Researcher: The surface this nanobody covers is a stretch of beta sheet and a neighbouring helix on dynein light chain from Spirotrichea.

The target sequence is MASEERKDNKKPFKGAKVEWPADMPDDMLEDAIAISKKTLDEHDFEADGVEIARKVKKHMDEKWEPYWHVFLGKSFGCHSVHERNRFVYFTFEPSKISFLIYKAS

The starting binder, numbered sequentially rather than by an antibody scheme, is QVQLVESGGGLVQTGGSLRLSCAASGRTSRIILMGWFRQAPGKEREFVSSILLEIGVAFYANSVKGRFTISRDNAKNTVYLQMNSLKAEDTAVYYCAAADDAEALVNSPGSYAYWGQGTQVTVSS

The predicted pose of the binder on its target:
Amino acid sequence: MASEERKDNKKPFKGAKVEWPADMPDDMLEDAIAISKKTLDEHDFEADGVEIARKVKKHMDEKWEPYWHVFLGKSFGCHSVHERNRFVYFTFEPSKISFLIYKAS
Amino acid sequence: QVQLVESGGGLVQTGGSLRLSCAASGRTSRIILMGWFRQAPGKEREFVSSILLEIGVAFYANSVKGRFTISRDNAKNTVYLQMNSLKAEDTAVYYCAAADDAEALVNSPGSYAYWGQGTQVTVSS
């Protein structure tokens, strides 16, 4: 049987649309989205965007082992050829704030 | 400690194509994200495109998505911006930029520590 719980990149998860099939386990994916949503809710993106990225990176490094890279921005498109790093790319609606989170080699 | 040198700018007609190059030198192993911003007369510098060097993930401003393609050649420490279907509003000085932080705002100039001197792109009818 195919995995029926696999997220498709058109369905929101906790208010985030995962734009590609993620390269990480579901619990790690859910945690990455959750910490990103929580941190966005606690901050003003326009004033604190770098601090948001820093806090999400700190969480991922502490919970899922270093070294994670966290990149975010508003209203941009993304294109990937990605093979082996743990990564996820998701976008919150309606803010159009996107995160790319991946584990560095 | 990082120097960025752009090339490939010039004059081109609407609908035409240009390819920009940006070669990095110096402490290039610290660079994580490289890309392009542009500045037209009387406007603020705006994000165009950037690419994560390790994993090849590319980001694009909505105004250039589908027309511009960024790519990298890590062996040469060089990124390229292929610009197709050029329009008059693409006329600007194009700046190469690089970031060495593990966390950044992709479309904010403040996230990029290193900058080239720019190359002029002029699109005429």
């Amino acid at each position: 049987m195919a995995s029926e719980e696999r997220k498709d990149n058109k369905k929101p998860f906790k208010g985030a649309k995962v734009e590609w099939p993620a390269d990480m386990p579901d619990d790690m994916l859910e945690d990455a989205i959750a910490i990103s949503k929580k941190t966005l809710d606690e901050h003003d993106f326009e004033a604190d965007g770098v601090e948001i990225a820093r806090k999400v990176k700190k969480h991922m490094d502490e919970k899922w082992e270093p070294y994670w890279h966290v990149f975010l921005g508003k209203s941009f498109g993304c294109h990937s050829v990605h093979e082996r790093n743990r990564f996820v790319y998701f976008t919150f609606e309606p803010s159009k704030i996107s995160f790319l989170i991946y584990k560095a080699s | 400690q990082v120097q960025l040198v752009e090339s490939g700018g010039g004059l081109v007609q609407t609908g035409g194509s240009l390819r920009l190059s940006c070669a990095a030198s110096g402490r290039t192993s610290r660079i994580i994200l490289m890309g392009w911003f542009r500045q037209a007369p009387g406007k603020e510098r705006e994000f165009v495109s950037s690419i994560l060097l390790e994993i090849g993930v590319a980001f694009y401003a909505n105004s250039v998505k589908g027309r511009f393609t960024i790519s990298r050649d890590n062996a040469k420490n060089t990124v390229y911006l292929q610009m197709n279907s050029l329009k008059a509003e693409d006329t600007a000085v194009y700046y190469c930029a690089a970031a060495d932080d593990a966390e950044a705002l992709v479309n904010s100039p403040g996230s990029y520590a290193y900058w080239g001197q720019g190359t002029q792109v002029t699109v005429s009818s």

How do they meet?

Modeller: Binder CDR3 pairs backbone to backbone with target V70 and L72, while CDR2 and the adjoining framework pair with target G77 and H79. Several nonpolar binder side chains gather around target F71. All structures and outcomes here are computed predictions, not laboratory measurements.

Researcher: Binder I55 touches target H82, N85 and Y102, A102 meets target K57, H69 and V70, and S111 grazes target V50. Does I55→K + A102→S + S111→L weaken binding?

Modeller: Yes, predicted binding falls sharply. No reliable pose emerges, and the blame cannot be assigned to one change.

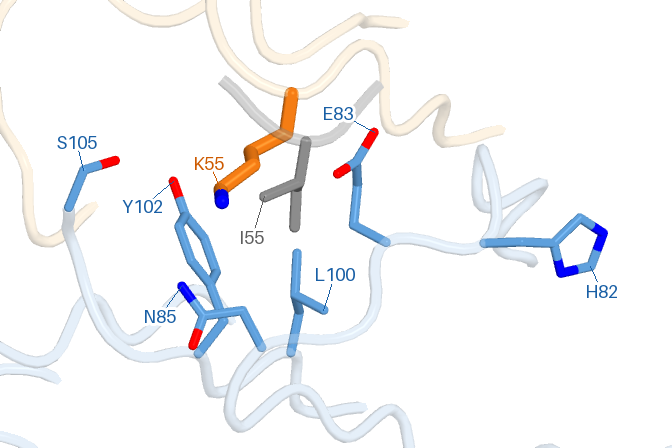
Binder I55→K is shown with the old side chain gray, the new one orange, and target residues including H82, N85 and Y102 blue. Here and below, any dashes link polar atoms that lie close in one sampled model; the description keeps to bonds found in a majority of the models.

Researcher: Does A102→E alone, beside target K57 and H69, improve binding?

Modeller: No, it makes predicted binding much worse, with no dependable pose. Despite the nearby lysine, glutamate may be too long or too costly to bury where the backbones pair.

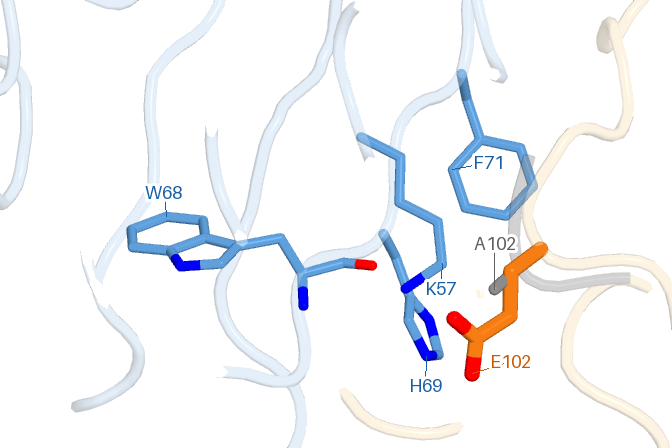
A102→E is overlaid on the earlier pose beside target K57, W68 and H69.

Researcher: Binder L52 contacts target F71 and Y102; F59 contacts target F76, C78 and L100; L105 contacts target F45, G49, V50 and L72. What follows from L52→Y + F59→N + L105→F?

Modeller: Decline, predicted to be steep. The binder has no trustworthy placement, and any of these altered nonpolar contacts could be responsible.

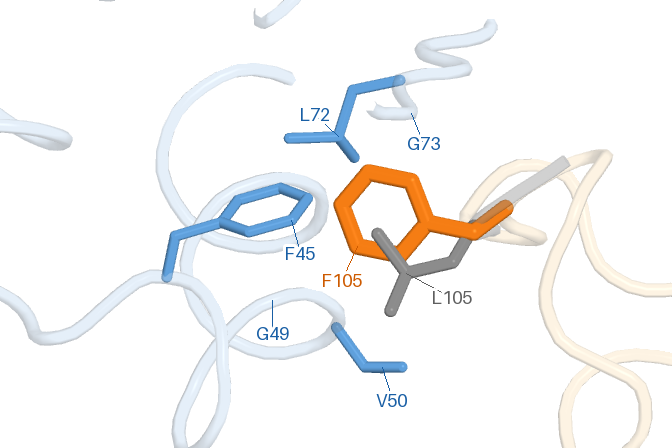
L105→F is overlaid on the earlier pose near target F45, V50 and L72.

Researcher: Does L105→T alone, replacing that leucine against target V50 and L72, weaken binding?

Modeller: Yes, severely in the prediction, leaving no convincing pose. Threonine's hydroxyl probably suits this greasy patch between helix and strand poorly.

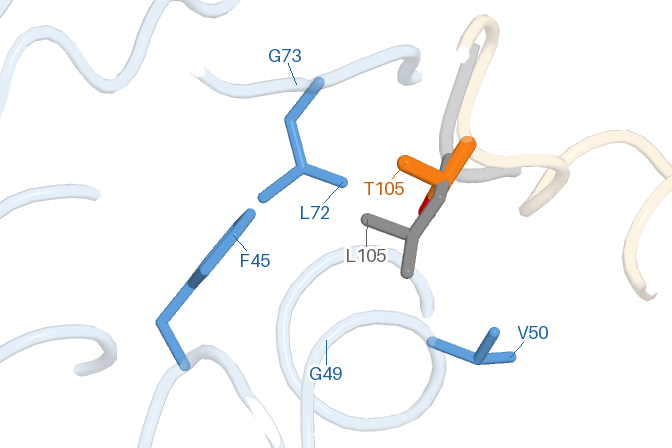
L105→T is overlaid on the earlier pose near target G49, V50 and L72.

Researcher: Binder E54 hydrogen-bonds to target N85 and S105 and rests against target A104. Does E54→N improve binding?

Modeller: No, it is predicted to be roughly neutral. Asparagine touches and hydrogen-bonds to target Y102 instead, perhaps an even trade.

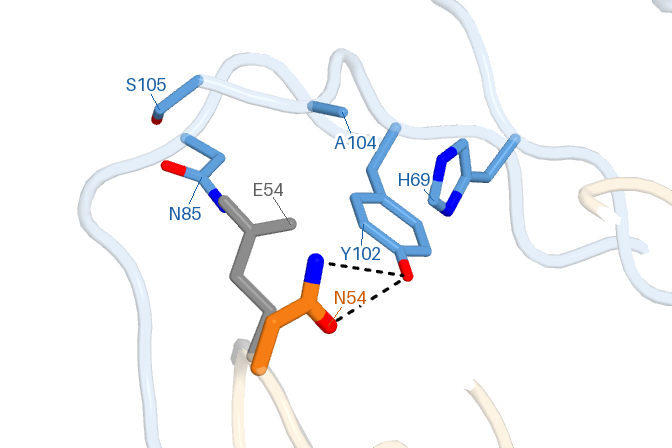
E54→N appears with target N85, Y102 and S105.

Researcher: Give me a verdict on I55→S, which replaces the isoleucine against target H82, N85 and Y102.

Modeller: Decline, and a large predicted one. Serine finds no stable contact, and binder E54 and N62 lose their hydrogen bonds to the target backbone. Isoleucine's nonpolar bulk may hold CDR2 in place.

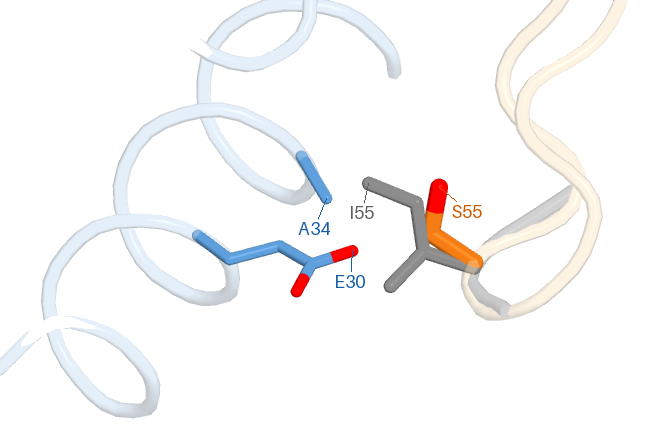
I55→S appears near target E30 and A34, with the old binder overlaid on the new pose.

Researcher: Binder F59 lies against target F76, C78 and L100. Does F59→Y weaken binding?

Modeller: Yes, modelled binding is far weaker, with no credible pose. Tyrosine adds only a hydroxyl, suggesting that this spot lacks room or a partner for it.

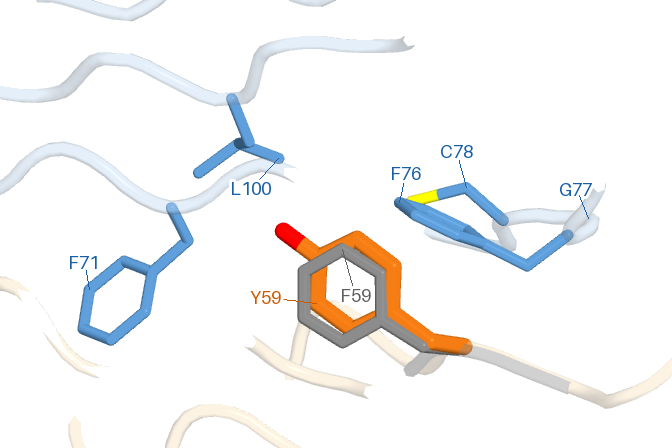
F59→Y is overlaid on the earlier pose beside target F76, C78 and L100.

Researcher: Does E54→L improve binding, replacing the glutamate bonded to target N85 and S105?

Modeller: No, the prediction hardly moves, so the starting design remains the running best. Leucine simply touches target A104, which suggests those hydrogen bonds contribute little overall.

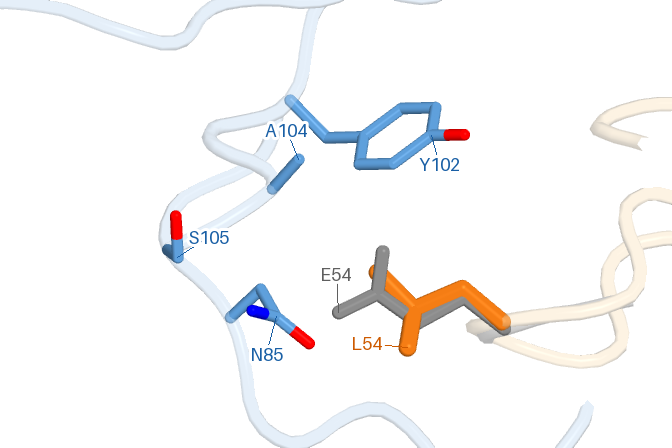
E54→L appears with target N85, A104 and S105.

Researcher: Binder L52 sits against target F71 and Y102. How would you sum up L52→I?

Modeller: Improvement in predicted binding, making this the running best. Isoleucine keeps the same partners, while binder E103 loses contact with target K57. Branching nearer the backbone may fit better, but the contacts do not explain the gain.

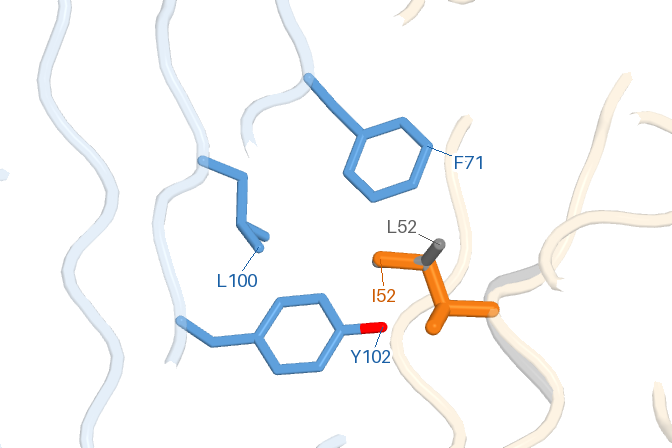
L52→I appears with target F71, L100 and Y102.

Researcher: Binder V106 touches target F71 and pairs with the backbone of target L72. Does adding V106→K weaken binding?

Modeller: Yes, it is predicted to. Lysine keeps the backbone bond but leans on target F76 instead, and binder K65 gains contact with target G77. Losing valine's fit against F71 probably outweighs both additions.

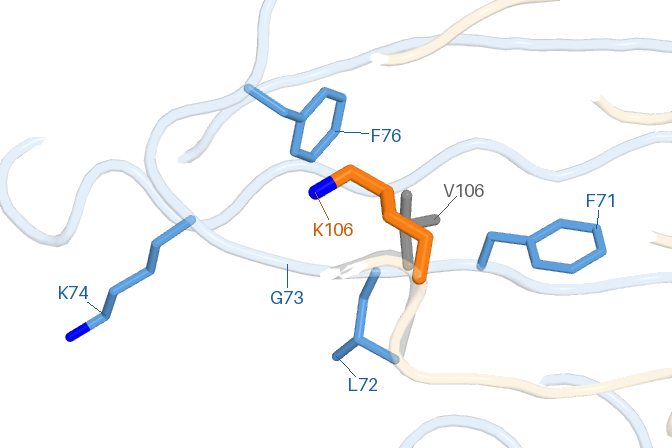
V106→K appears with target F71, L72 and F76.

Researcher: Binder E54 now contacts target A104 and S105, F59 covers target F76, C78 and L100, and N107 bonds to target K74's backbone. Does E54→S + F59→W + N107→V improve binding?

Modeller: No, computed binding is far worse, without a reliable pose. Tryptophan is a suspect, given the tyrosine result at position 59, but its effect is not isolated.

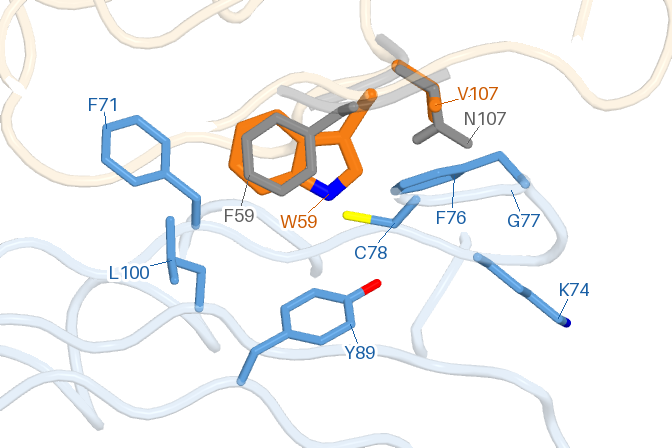
F59→W + N107→V appear with target K74, F76, C78 and L100.

Researcher: What is your word for L105→N, at the leucine touching target F45, G49, V50 and L72?

Modeller: Decline, predicted to be large. No dependable pose emerges. As with threonine, burying a polar group here is probably costly.

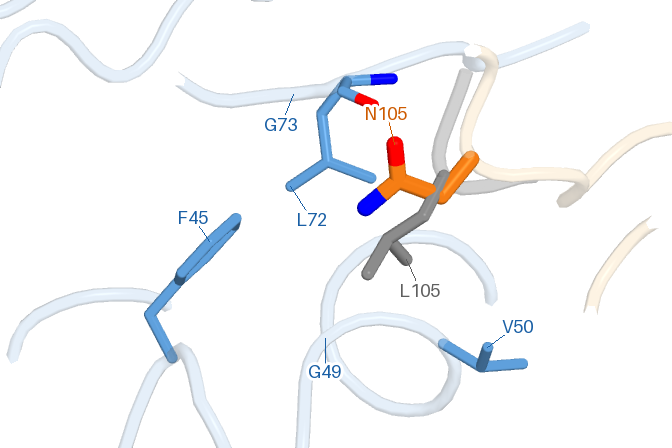
L105→N is overlaid on the earlier pose near target F45, V50 and L72.

Researcher: Binder E103 rests on target A53 and R54, and in the starting design forms a salt bridge with R54. Does E103→Y weaken binding?

Modeller: No, it strengthens predicted binding and joins I52 in the running best. Tyrosine spans target V50, A53, R54 and K57, and binder I55 gains contact with target F87. The ring likely covers more of the helix, including the nonpolar stems of arginine and lysine.

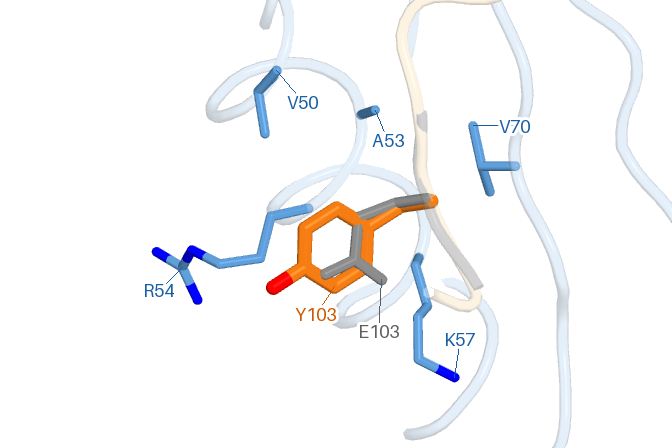
E103→Y appears with target V50, A53, R54 and K57.

Researcher: Binder A102 touches target K57 and H69 and bonds to target V70's backbone. Does A102→P improve binding?

Modeller: No, predicted binding is about the same, so alanine stays. Proline preserves those contacts, presumably bonding through its carbonyl. Unlike glutamate, it is compact and uncharged, which may explain the tolerance.

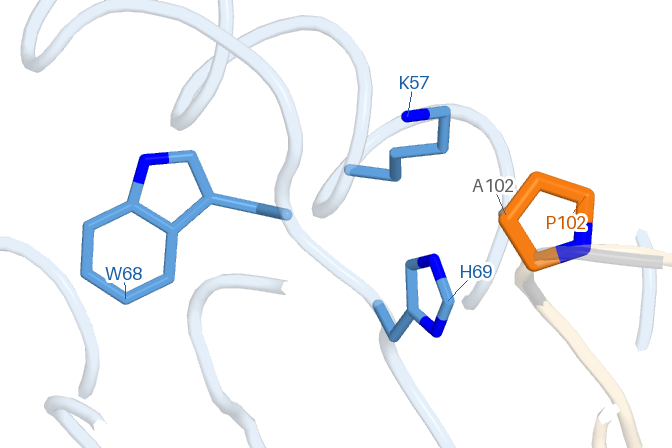
A102→P appears with target K57, W68 and H69.

Researcher: Binder L33 touches target F71, D100 has no persistent target contact, and L105 now meets target G49, V50 and L72. A verdict on L33→M + D100→V + L105→V?

Modeller: Improvement, by prediction, and all three enter the running best. M33 and V105 keep the same partners and V100 still has none, so the contacts neither explain the gain nor single out a change. Valine resembles threonine in size, hinting that polarity is threonine's problem at 105, though the variants differ elsewhere too.

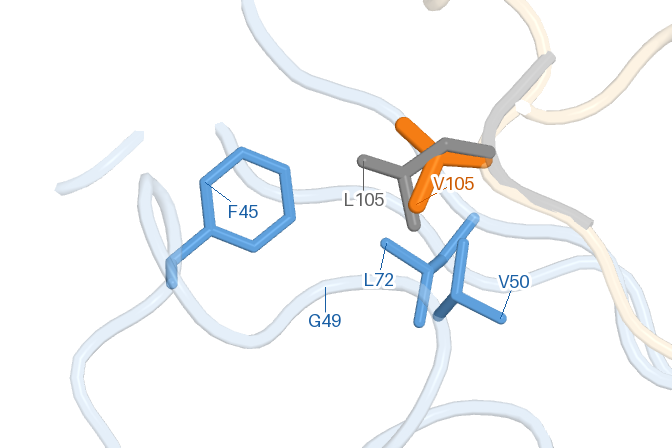
L105→V appears with target G49, V50 and L72.

Researcher: Binder A58 pairs with target H79's backbone, A104 with target V70 and L72, and V106 with target L72. The latter two binder residues also touch target F71. Does A58→P + A104→L + V106→F weaken binding?

Modeller: Yes, predicted binding drops. P58 touches target H79 but loses the hydrogen bond, as expected without an amide hydrogen. L104 keeps its contacts, while F106 keeps its backbone bond but leaves target F71 for L72, G73 and F76. Binder I52 also reaches target L100. Either loss could matter, but neither is isolated.

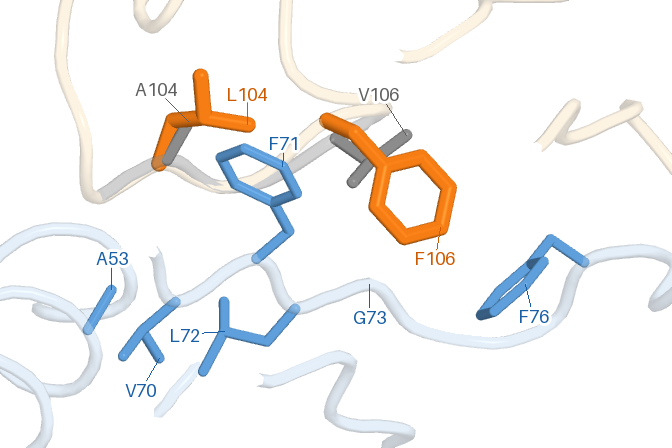
A104→L + V106→F appear with target V70, F71, L72 and F76.

Researcher: Which design comes out best overall?

Modeller: The one carrying L33→M + L52→I + D100→V + E103→Y + L105→V. It has a confidently modelled interface and is predicted to bind far better than the start.

Its sequence is QVQLVESGGGLVQTGGSLRLSCAASGRTSRIIMMGWFRQAPGKEREFVSSIILEIGVAFYANSVKGRFTISRDNAKNTVYLQMNSLKAEDTAVYYCAAAVDAYAVVNSPGSYAYWGQGTQVTVSS

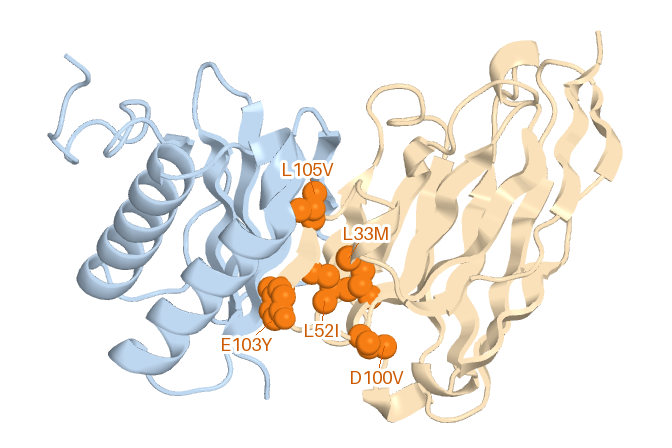
The final complex shows the target in pale blue and the binder in pale orange, with side chains that differ from the start as orange spheres.

Researcher: What does this target want from a binder?

Modeller: The predictions favor preserving backbone pairing with the target's strands, through binder A58 and Y60 on one side and A102, A104 and V106 on the other. Between them, they favor nonpolar cover: binder I32, M33, I52 and V106 around target F71, I55 against target Y102, and F59 against target F76, C78 and L100. Along the helix, they favor tyrosine at binder 103, an aliphatic valine or leucine at 105, and compact alanine or proline at 102. Binder 54 tolerates polar and nonpolar replacements alike.

They disfavor polar residues at binder 105, serine at 55, glutamate at 102, lysine at 106, and even one added hydroxyl on F59.